Student: The target is a DUF7718 domain-containing protein from unclassified Aenigmarchaeota: MWFIMKTKSEHGKRIIRVLETDENGDPISRFRTEIYTEKGQPINYVIQLEVKTKRLLKKEWKPVIRYNYSHEISHRDIYNLKGDKIKENLGFFKDLKHAIDYGIKDIKSNWEIYIEKFKSDKKWKP

The starting design is an 86-residue minibinder: GFLSPKFASVSVNNLFPFLGSNYSFDQLKNGKVPISEIAEDFKKVMTREDFEKAAKAALEFVKPYFDDEYIKEMEKIVKEILKKMQ

Computed backbone of the complex, before any changes:
């Protein structure tokens, strides 16, 4: 089920894809893509798998794995439930579009396993 | 490192991100990758046949997205690891 949240003008197109819902139909896992373009070409991106934590006062989405681009390097950040983070540089993609496609493919293929590892309370790698 | 005991297990799926994170193109081309150490670490946790199967699958997964010359170097490195695992 696609849900498109259009942010104001000059930023990226944000798309959220719900992966799991609870028994009441409320989203509990999803991935979010934000692709920033200039003259039809991607110039930046965020692709993030996230899970909702249950809290008495408010809902909170926590990152599981995040693919992004900074300082001209595509990388990923890998989280666990405690909040530990590992950063990995991803190597030499054909271009930014292929780096984006890789991040999306990886999450679509592996999100259940990644969420399981996230919950294990240990640092992990995909 | 890639094969550090900190991560509880060694996975072939992490080989290619490790190479991209730790070596420049020139270093990959010029044999700076510690093939014997990597091969010894994989021998501790899997057979040569299992490594070959997993490495081929991992390479096919990444191949459409990465630079063609980079893929050639990764293929070469996999072959070198297999030779050391014999």
């Amino acid at each position: 089920m696609w849900f498109i949240m259009k942010t104001k003008s000059e930023h990226g197109k944000r798309i959220i894809r719900v992966l799991e819902t609870d028994e009441n139909g409320d989203p509990i896992s999803r991935f979010r893509t934000e692709i920033y373009t200039e003259k039809g070409q991607p110039i930046n991106y965020v692709i993030q798998l996230e899970v909702k934590t249950k809290r008495l006062l408010k809902k909170e989405w926590k990152p599981v794995i995040r693919y992004n681009y900074s300082h001209e390097i595509s990388h990923r950040d890998i989280y666990n439930l405690k909040g530990d983070k590992i950063k990995e540089n991803l190597g030499f993609f054909k271009d930014l579009k292929h780096a984006i496609d890789y991040g999306i493919k990886d999450i679509k293929s592996n999100w259940e396993i990644y969420i399981e590892k996230f919950k294990s309370d240990k640092k992990w790698k995909p | 490192g890639f094969l550090s005991p900190k991560f509880a297990s060694v996975s072939v799926n992490n080989l290619f991100p490790f190479l991209g994170s730790n070596y420049s193109f020139d270093q990959l081309k010029n044999g700076k990758v510690p093939i014997s150490e990597i091969a010894e670490d994989f021998k501790k946790v899997m057979t040569r046949e299992d490594f070959e199967k997993a490495a081929k699958a991992a390479l096919e997964f990444v191949k459409p997205y990465f630079d063609d010359e980079y893929i050639k170097e990764m293929e070469k490195i996999v072959k070198e690891i297999l030779k050391k695992m014999q």

How does it sit?

Tutor: Every structure and binding change here is computed, not measured. A binder loop lays Y65 and F66 against target F93 and Y102, and forms backbone hydrogen bonds with target F92 and K94. Binder F61 rests on the target helix carrying Y102, while F25 and Y70 lean on target F92. In helix 1, N14 meets target K125, and S21 hydrogen-bonds to the backbone of target N89.

Student: The first trial is F25W/F66D/Y70Q. All three original residues touch target F92, and F66 also meets G91, F93 and Y102. Is this a stronger binder?

Tutor: No, it is predicted to be far weaker, with no reliable pose. Putting a charge among aromatic rings is a likely cost, though the substitutions aren't separated. The start remains the template, our best design so far.

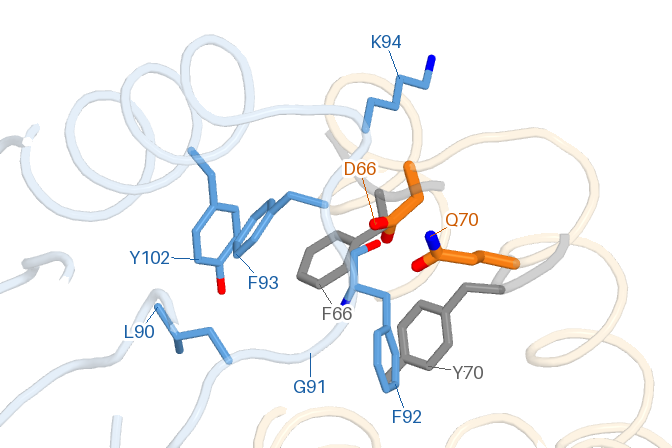
F66D/Y70Q is overlaid on the earlier pose near target F92, F93 and Y102, with old side chains gray, new ones orange and target residues blue. Dashes in these pictures mark polar contacts in a single prediction; some don't hold up in repeat predictions, and the text doesn't count them.

Student: In V62E/Y70H, the helix 4 valine grazes target Y102 and the helix 5 tyrosine contacts F92. Would the variant outcompete the template?

Tutor: No, it is expected to lose, and its placement is uncertain. Histidine may cover target F92 less well, or the new charge may interfere.

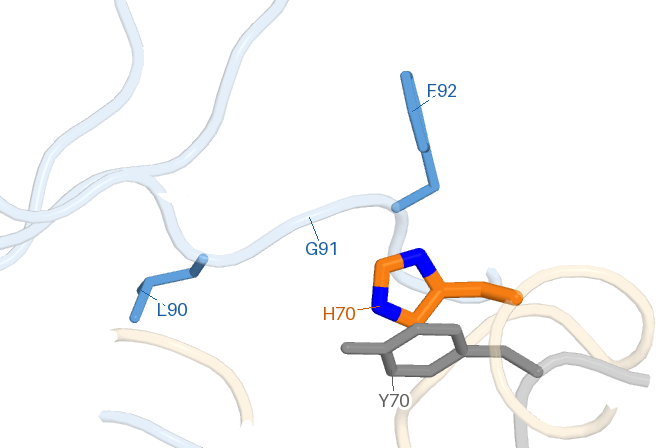
Y70H is shown beside target L90, G91 and F92.

Student: Does G20Q/S21I improve or spoil binding? In helix 1, G20 brushes target G91, next to S21's bond with target N89.

Tutor: It spoils predicted binding badly, leaving no dependable pose. Isoleucine cannot make serine's side-chain hydrogen bond, and both replacements may crowd the target backbone.

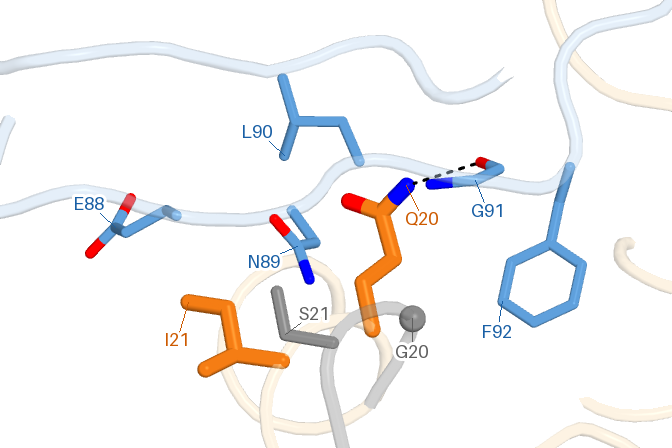
G20Q/S21I appears with target E88 through F92.

Student: N14D changes the asparagine lying against target K125. Is that variant stronger?

Tutor: No, it is modelled as weaker, without a settled pose. An acid near lysine sounds attractive, so the contacts don't explain this.

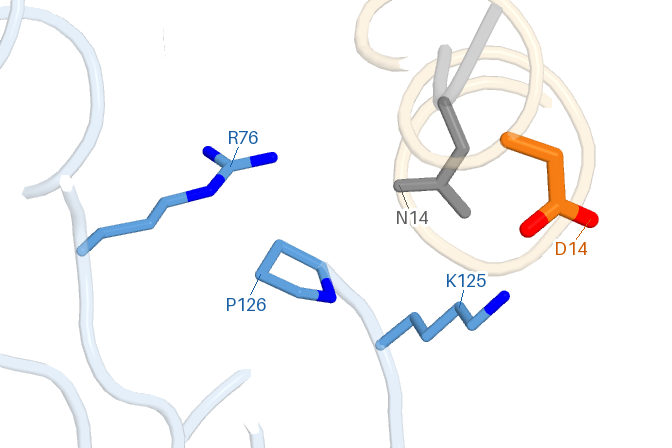
N14D is drawn with target R76, K125 and P126.

Student: Would S11Y/V62Q outcompete the template? S11, in helix 1, only skims target P126, as V62 does target Y102.

Tutor: Yes, the prediction suggests it would, and it becomes the template. Y11 finds no consistent partner and Q62 still only skims target Y102, so the contacts leave the gain unexplained.

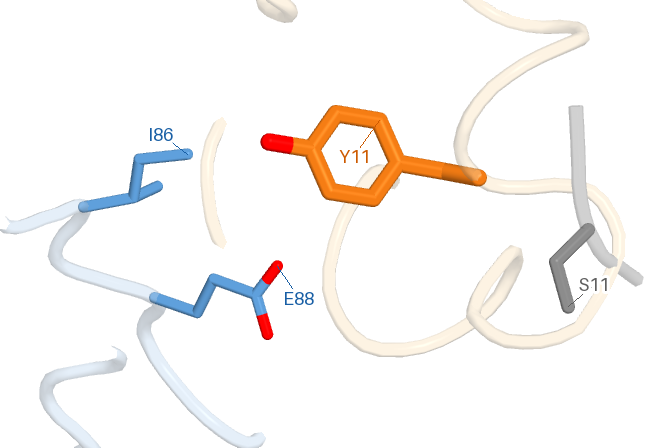
S11Y is shown near target I86 and E88, with the old binder overlaid on the new pose.

Student: N14 now grazes target R76, while Y65 nestles among target F93, H98, D101, Y102 and K105. Does N14E/Y65D help or hurt?

Tutor: It hurts computed binding greatly, and no clear pose emerges. Aspartate probably cannot fill the ring's pocket, and an acid at binder position 14 already fares poorly alone.

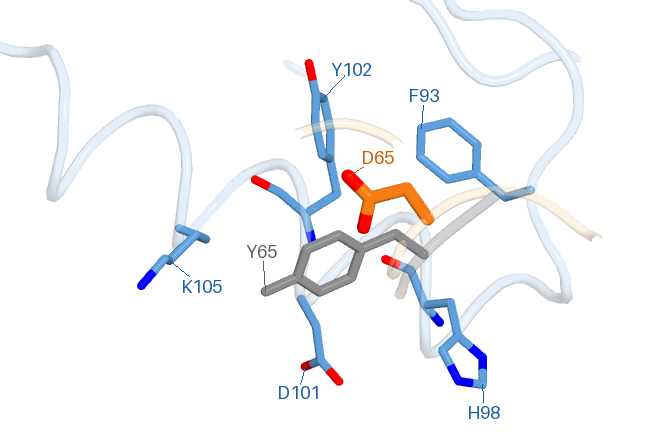
Y65D is overlaid on the earlier pose among target F93, H98, D101, Y102 and K105.

Student: Is F2L/F25S/F61R stronger? Loop residue F2 has no regular partner, F25 in helix 2 meets target F92, and F61 in helix 4 covers target Y102, K105, D106 and S109.

Tutor: No, it is predicted to be weaker. The pose shifts: S25 still reaches target F92, but R61 holds nothing and Y65 loses target K125. Removing the F61 ring seems the likeliest cause.

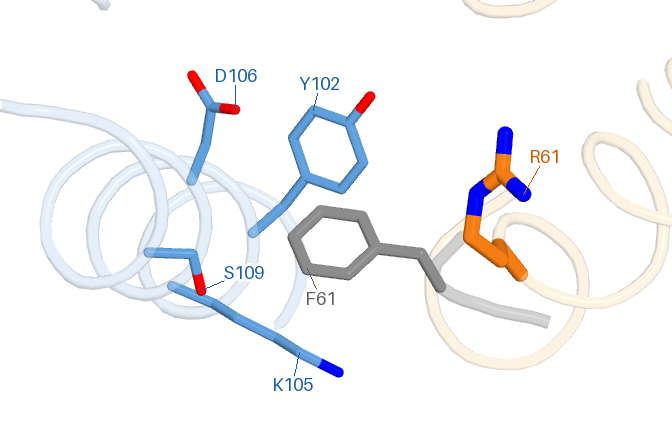
F61R appears with target Y102, K105, D106 and S109.

Student: F61V/Y65H replaces two rings that share target Y102 and K105. Would it outcompete the template?

Tutor: No, it is expected to lose heavily, with no trustworthy placement. Valine is shorter and histidine more polar, so hydrophobic coverage of that helix probably suffers.

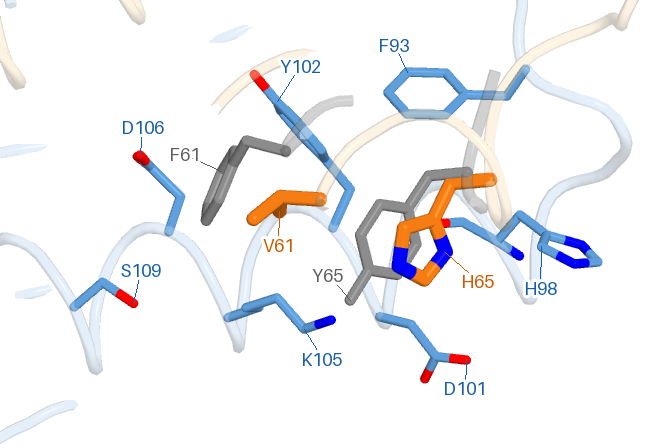
F61V/Y65H is shown with target residues including F93, H98, Y102 and K105.

Student: P17, in helix 1, rests against target E88. Does P17Q improve or spoil binding?

Tutor: It tends to spoil it in the prediction. Q17 only brushes target R76, E88, N89 and L90, suggesting that a flexible polar chain settles poorly here.

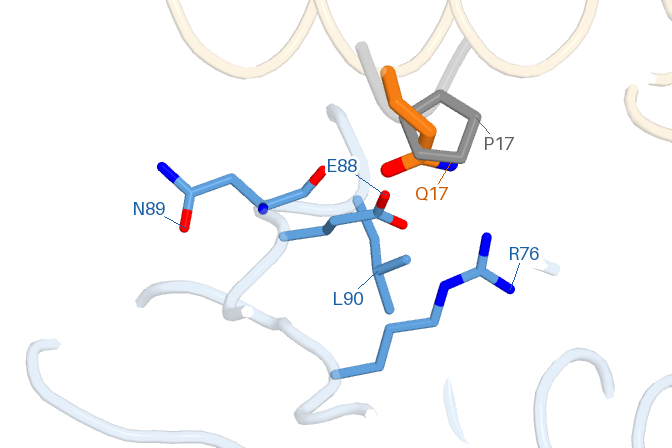
P17Q is drawn with target R76, E88, N89 and L90.

Student: Y70 lies against target G91 and F92. Is Y70K a stronger binder?

Tutor: No, it is modelled as far weaker, with no convincing pose. This trial isolates position 70, and suggests that lysine cannot replace a flat ring against target F92.

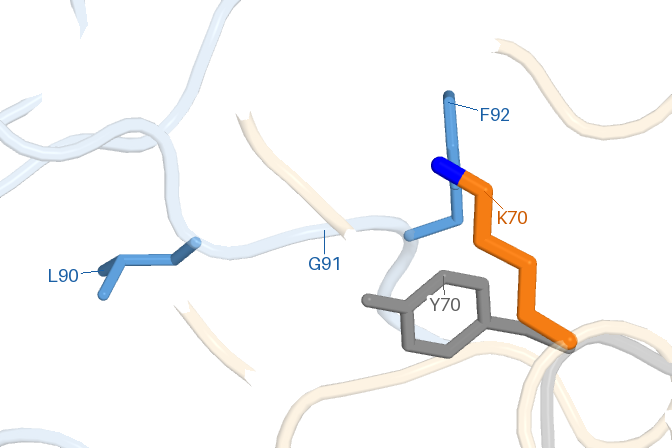
Y70K is overlaid on the earlier pose beside target L90, G91 and F92.

Student: Would F61I/F66H outcompete the template? F61 covers the target helix, and F66 contacts target G91, F93 and Y102.

Tutor: No, it is predicted to lose. In a shifted pose, H66 keeps those neighbours and hydrogen-bonds to the backbone of target L90, but I61 has no lasting contact. The new bond may not repay the lost packing.

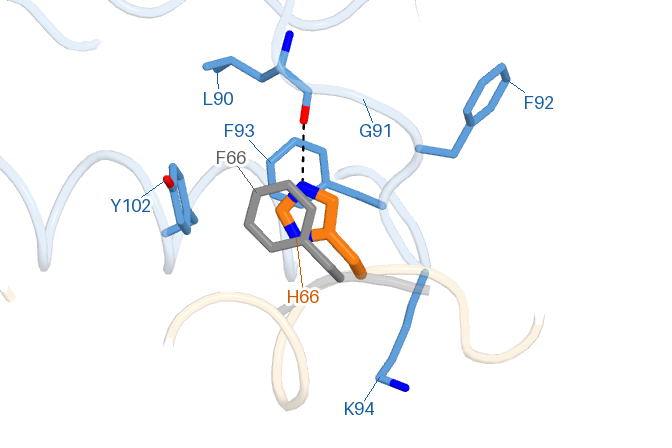
F66H appears with target L90 through K94 and Y102.

Student: F2L/S21L changes the unengaged F2 and the serine bonded to target N89. Does it help or hurt?

Tutor: It hurts modelled binding. L2 stays free and L21 merely grazes target N89. Binder V10 gains target I113 and P126, but the missing hydrogen bond plausibly matters more.

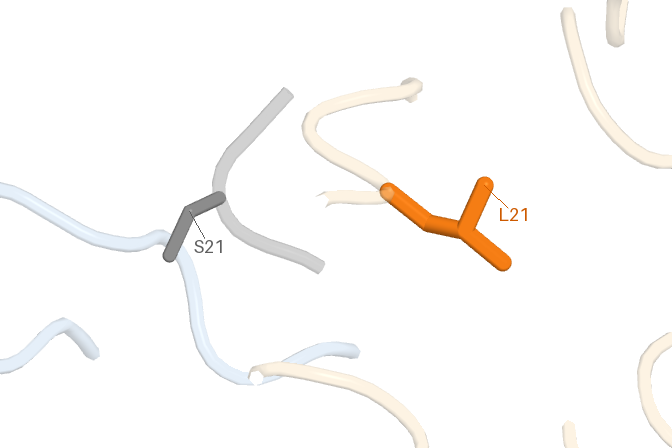
S21L is shown with the old binder overlaid on the new pose and no target residue close enough to draw.

Student: Is Y11R/Y70T stronger? Y11 lacks a steady partner, whereas Y70 covers target G91 and F92.

Tutor: No, computed binding is far weaker and the pose is unresolved. That fits a need for the ring at position 70, although R11 may contribute.

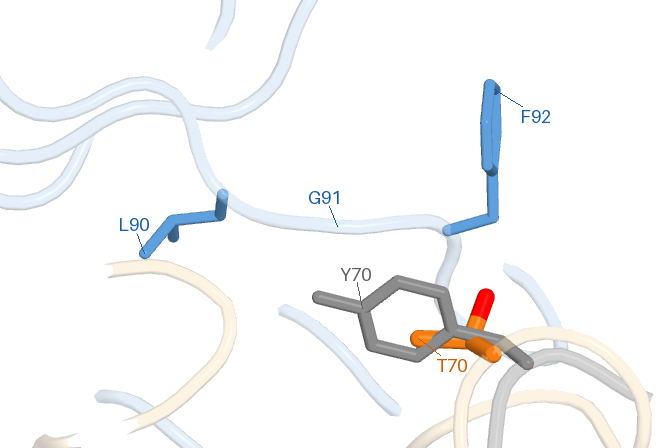
Y70T is drawn beside target L90, G91 and F92.

Student: P17H/S21L alters the residues meeting target E88 and N89. Would it outcompete the template?

Tutor: No, it is expected to lose. H17 hydrogen-bonds to target R76 and Y102, but L21 touches N89 without bonding, and binder D68 loses its salt bridge to target K94. The losses may outweigh the new bonds.

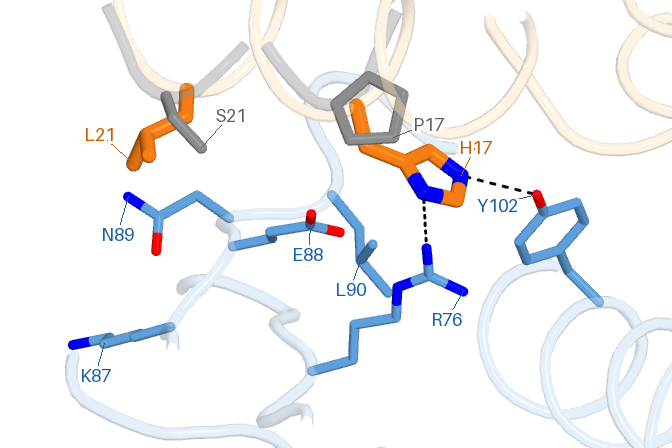
P17H/S21L appears with target residues including R76, E88, N89 and Y102.

Student: F18, in helix 1, makes no consistent target contact. Does F18R improve or spoil binding?

Tutor: It improves predicted binding greatly and joins the template. R18 forms a salt bridge with target E88, and binder F7 and V10 reach target I113, although the D68 bridge to target K94 goes. The charge pair probably helps seat helix 1.

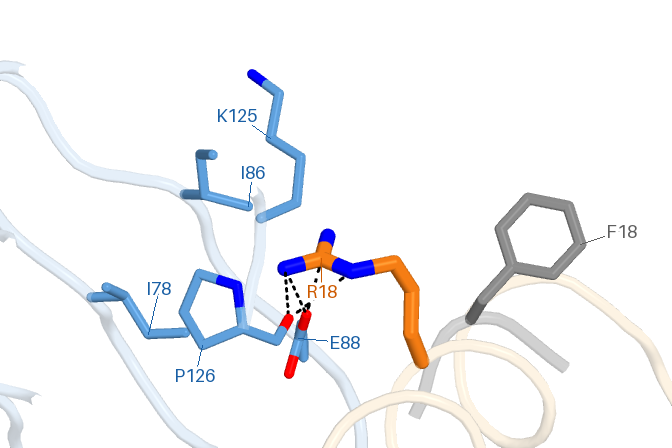
F18R is shown with target I78, I86, E88, K125 and P126.

Student: Is F61Y/Y70L stronger? F61 still spans the target helix from Y102 to S109, and Y70 touches target F92.

Tutor: No, it is modelled as far weaker and cannot be placed reliably. Losing the ring at position 70 could suffice, so tyrosine's effect at 61 remains unclear.

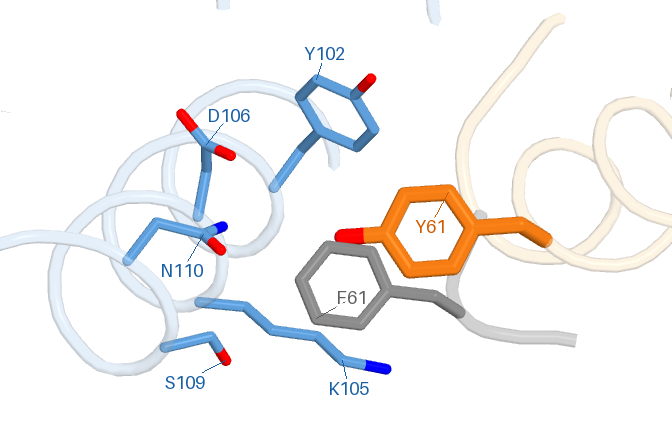
F61Y is drawn with target Y102, K105, D106, S109 and N110.

Student: Would F7V/P17I/Y65F outcompete the template? F7, in helix 1, meets target I113 and E116, P17 now touches target R76, and Y65 fills its pocket.

Tutor: Yes, it plausibly would, by the prediction, and it becomes the template. V7 keeps target I113, I17 lies against target R76, E88, L90 and Y102, and F65 retains the tyrosine's contacts. Binder K6, Y11 and N13 gain hydrogen bonds. Better seating of helix 1 may explain it, but no substitution is isolated.

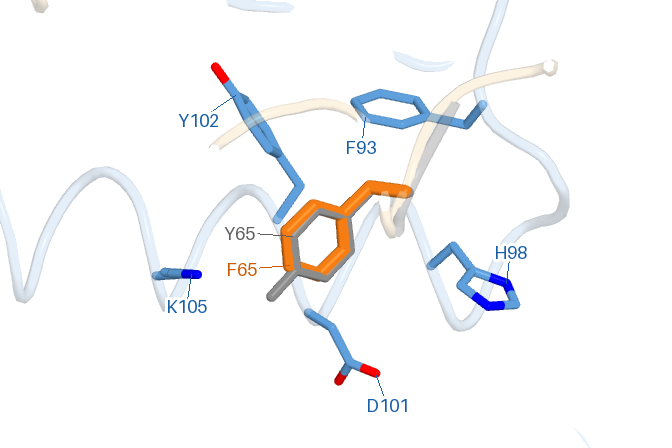
Y65F appears among target F93, H98, D101, Y102 and K105.

Student: N13, in helix 1, now hydrogen-bonds to target Y102, and Y70 still meets target F92. Does N13T/Y70F help or hurt?

Tutor: It seems to do neither in the prediction, so the template stays. F70 keeps target F92, suggesting the hydroxyl is dispensable. T13 only grazes target Y102, but binder Q62 now bonds to it, perhaps compensating.

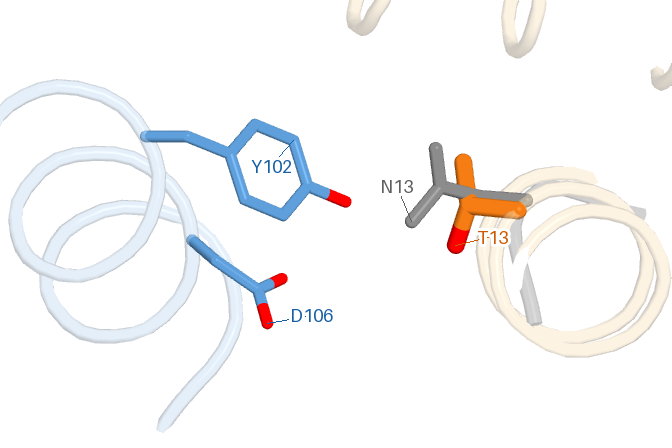
N13T is shown with target Y102 and D106.

Student: Which design comes out best?

Tutor: The one carrying F7V/S11Y/P17I/F18R/V62Q/Y65F, which has a confidently modelled interface and is predicted to bind far better than the start: GFLSPKVASVYVNNLFIRLGSNYSFDQLKNGKVPISEIAEDFKKVMTREDFEKAAKAALEFQKPFFDDEYIKEMEKIVKEILKKMQ

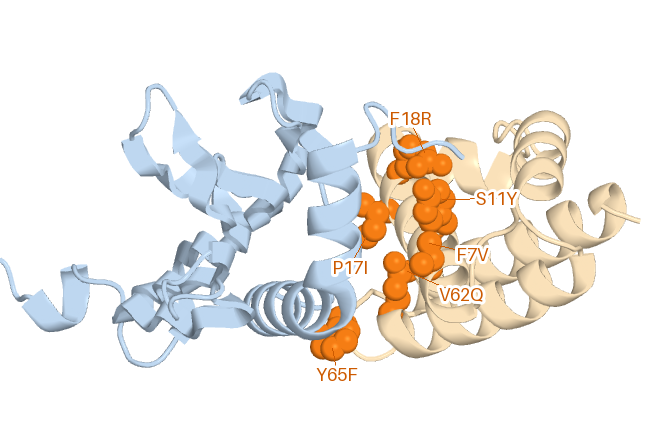
The final complex shows the target in pale blue and the binder in pale orange, with side chains that differ from the start as orange spheres.

Student: What does this target want from a binder?

Tutor: The predictions favor aromatic rings at binder positions 61, 65, 66 and 70, covering target F92, F93 and the helix around Y102. Phenylalanine suits 61 and 66, while phenylalanine or tyrosine serves at 65 and 70. The loop's backbone adds hydrogen bonds to target F92 and K94.

Along helix 1, they favor arginine at 18, the clearest single gain, though its partner moves from target E88 to the P126 backbone in the final design. They also favor asparagine at 14, serine at 21 and, alongside other substitutions, tyrosine at 11 and isoleucine at 17.

They disfavor acids at 14, glutamine at 17, bulky hydrophobic side chains at 21, and charged, small or more polar replacements for the four rings, though much of that evidence comes from combined substitutions.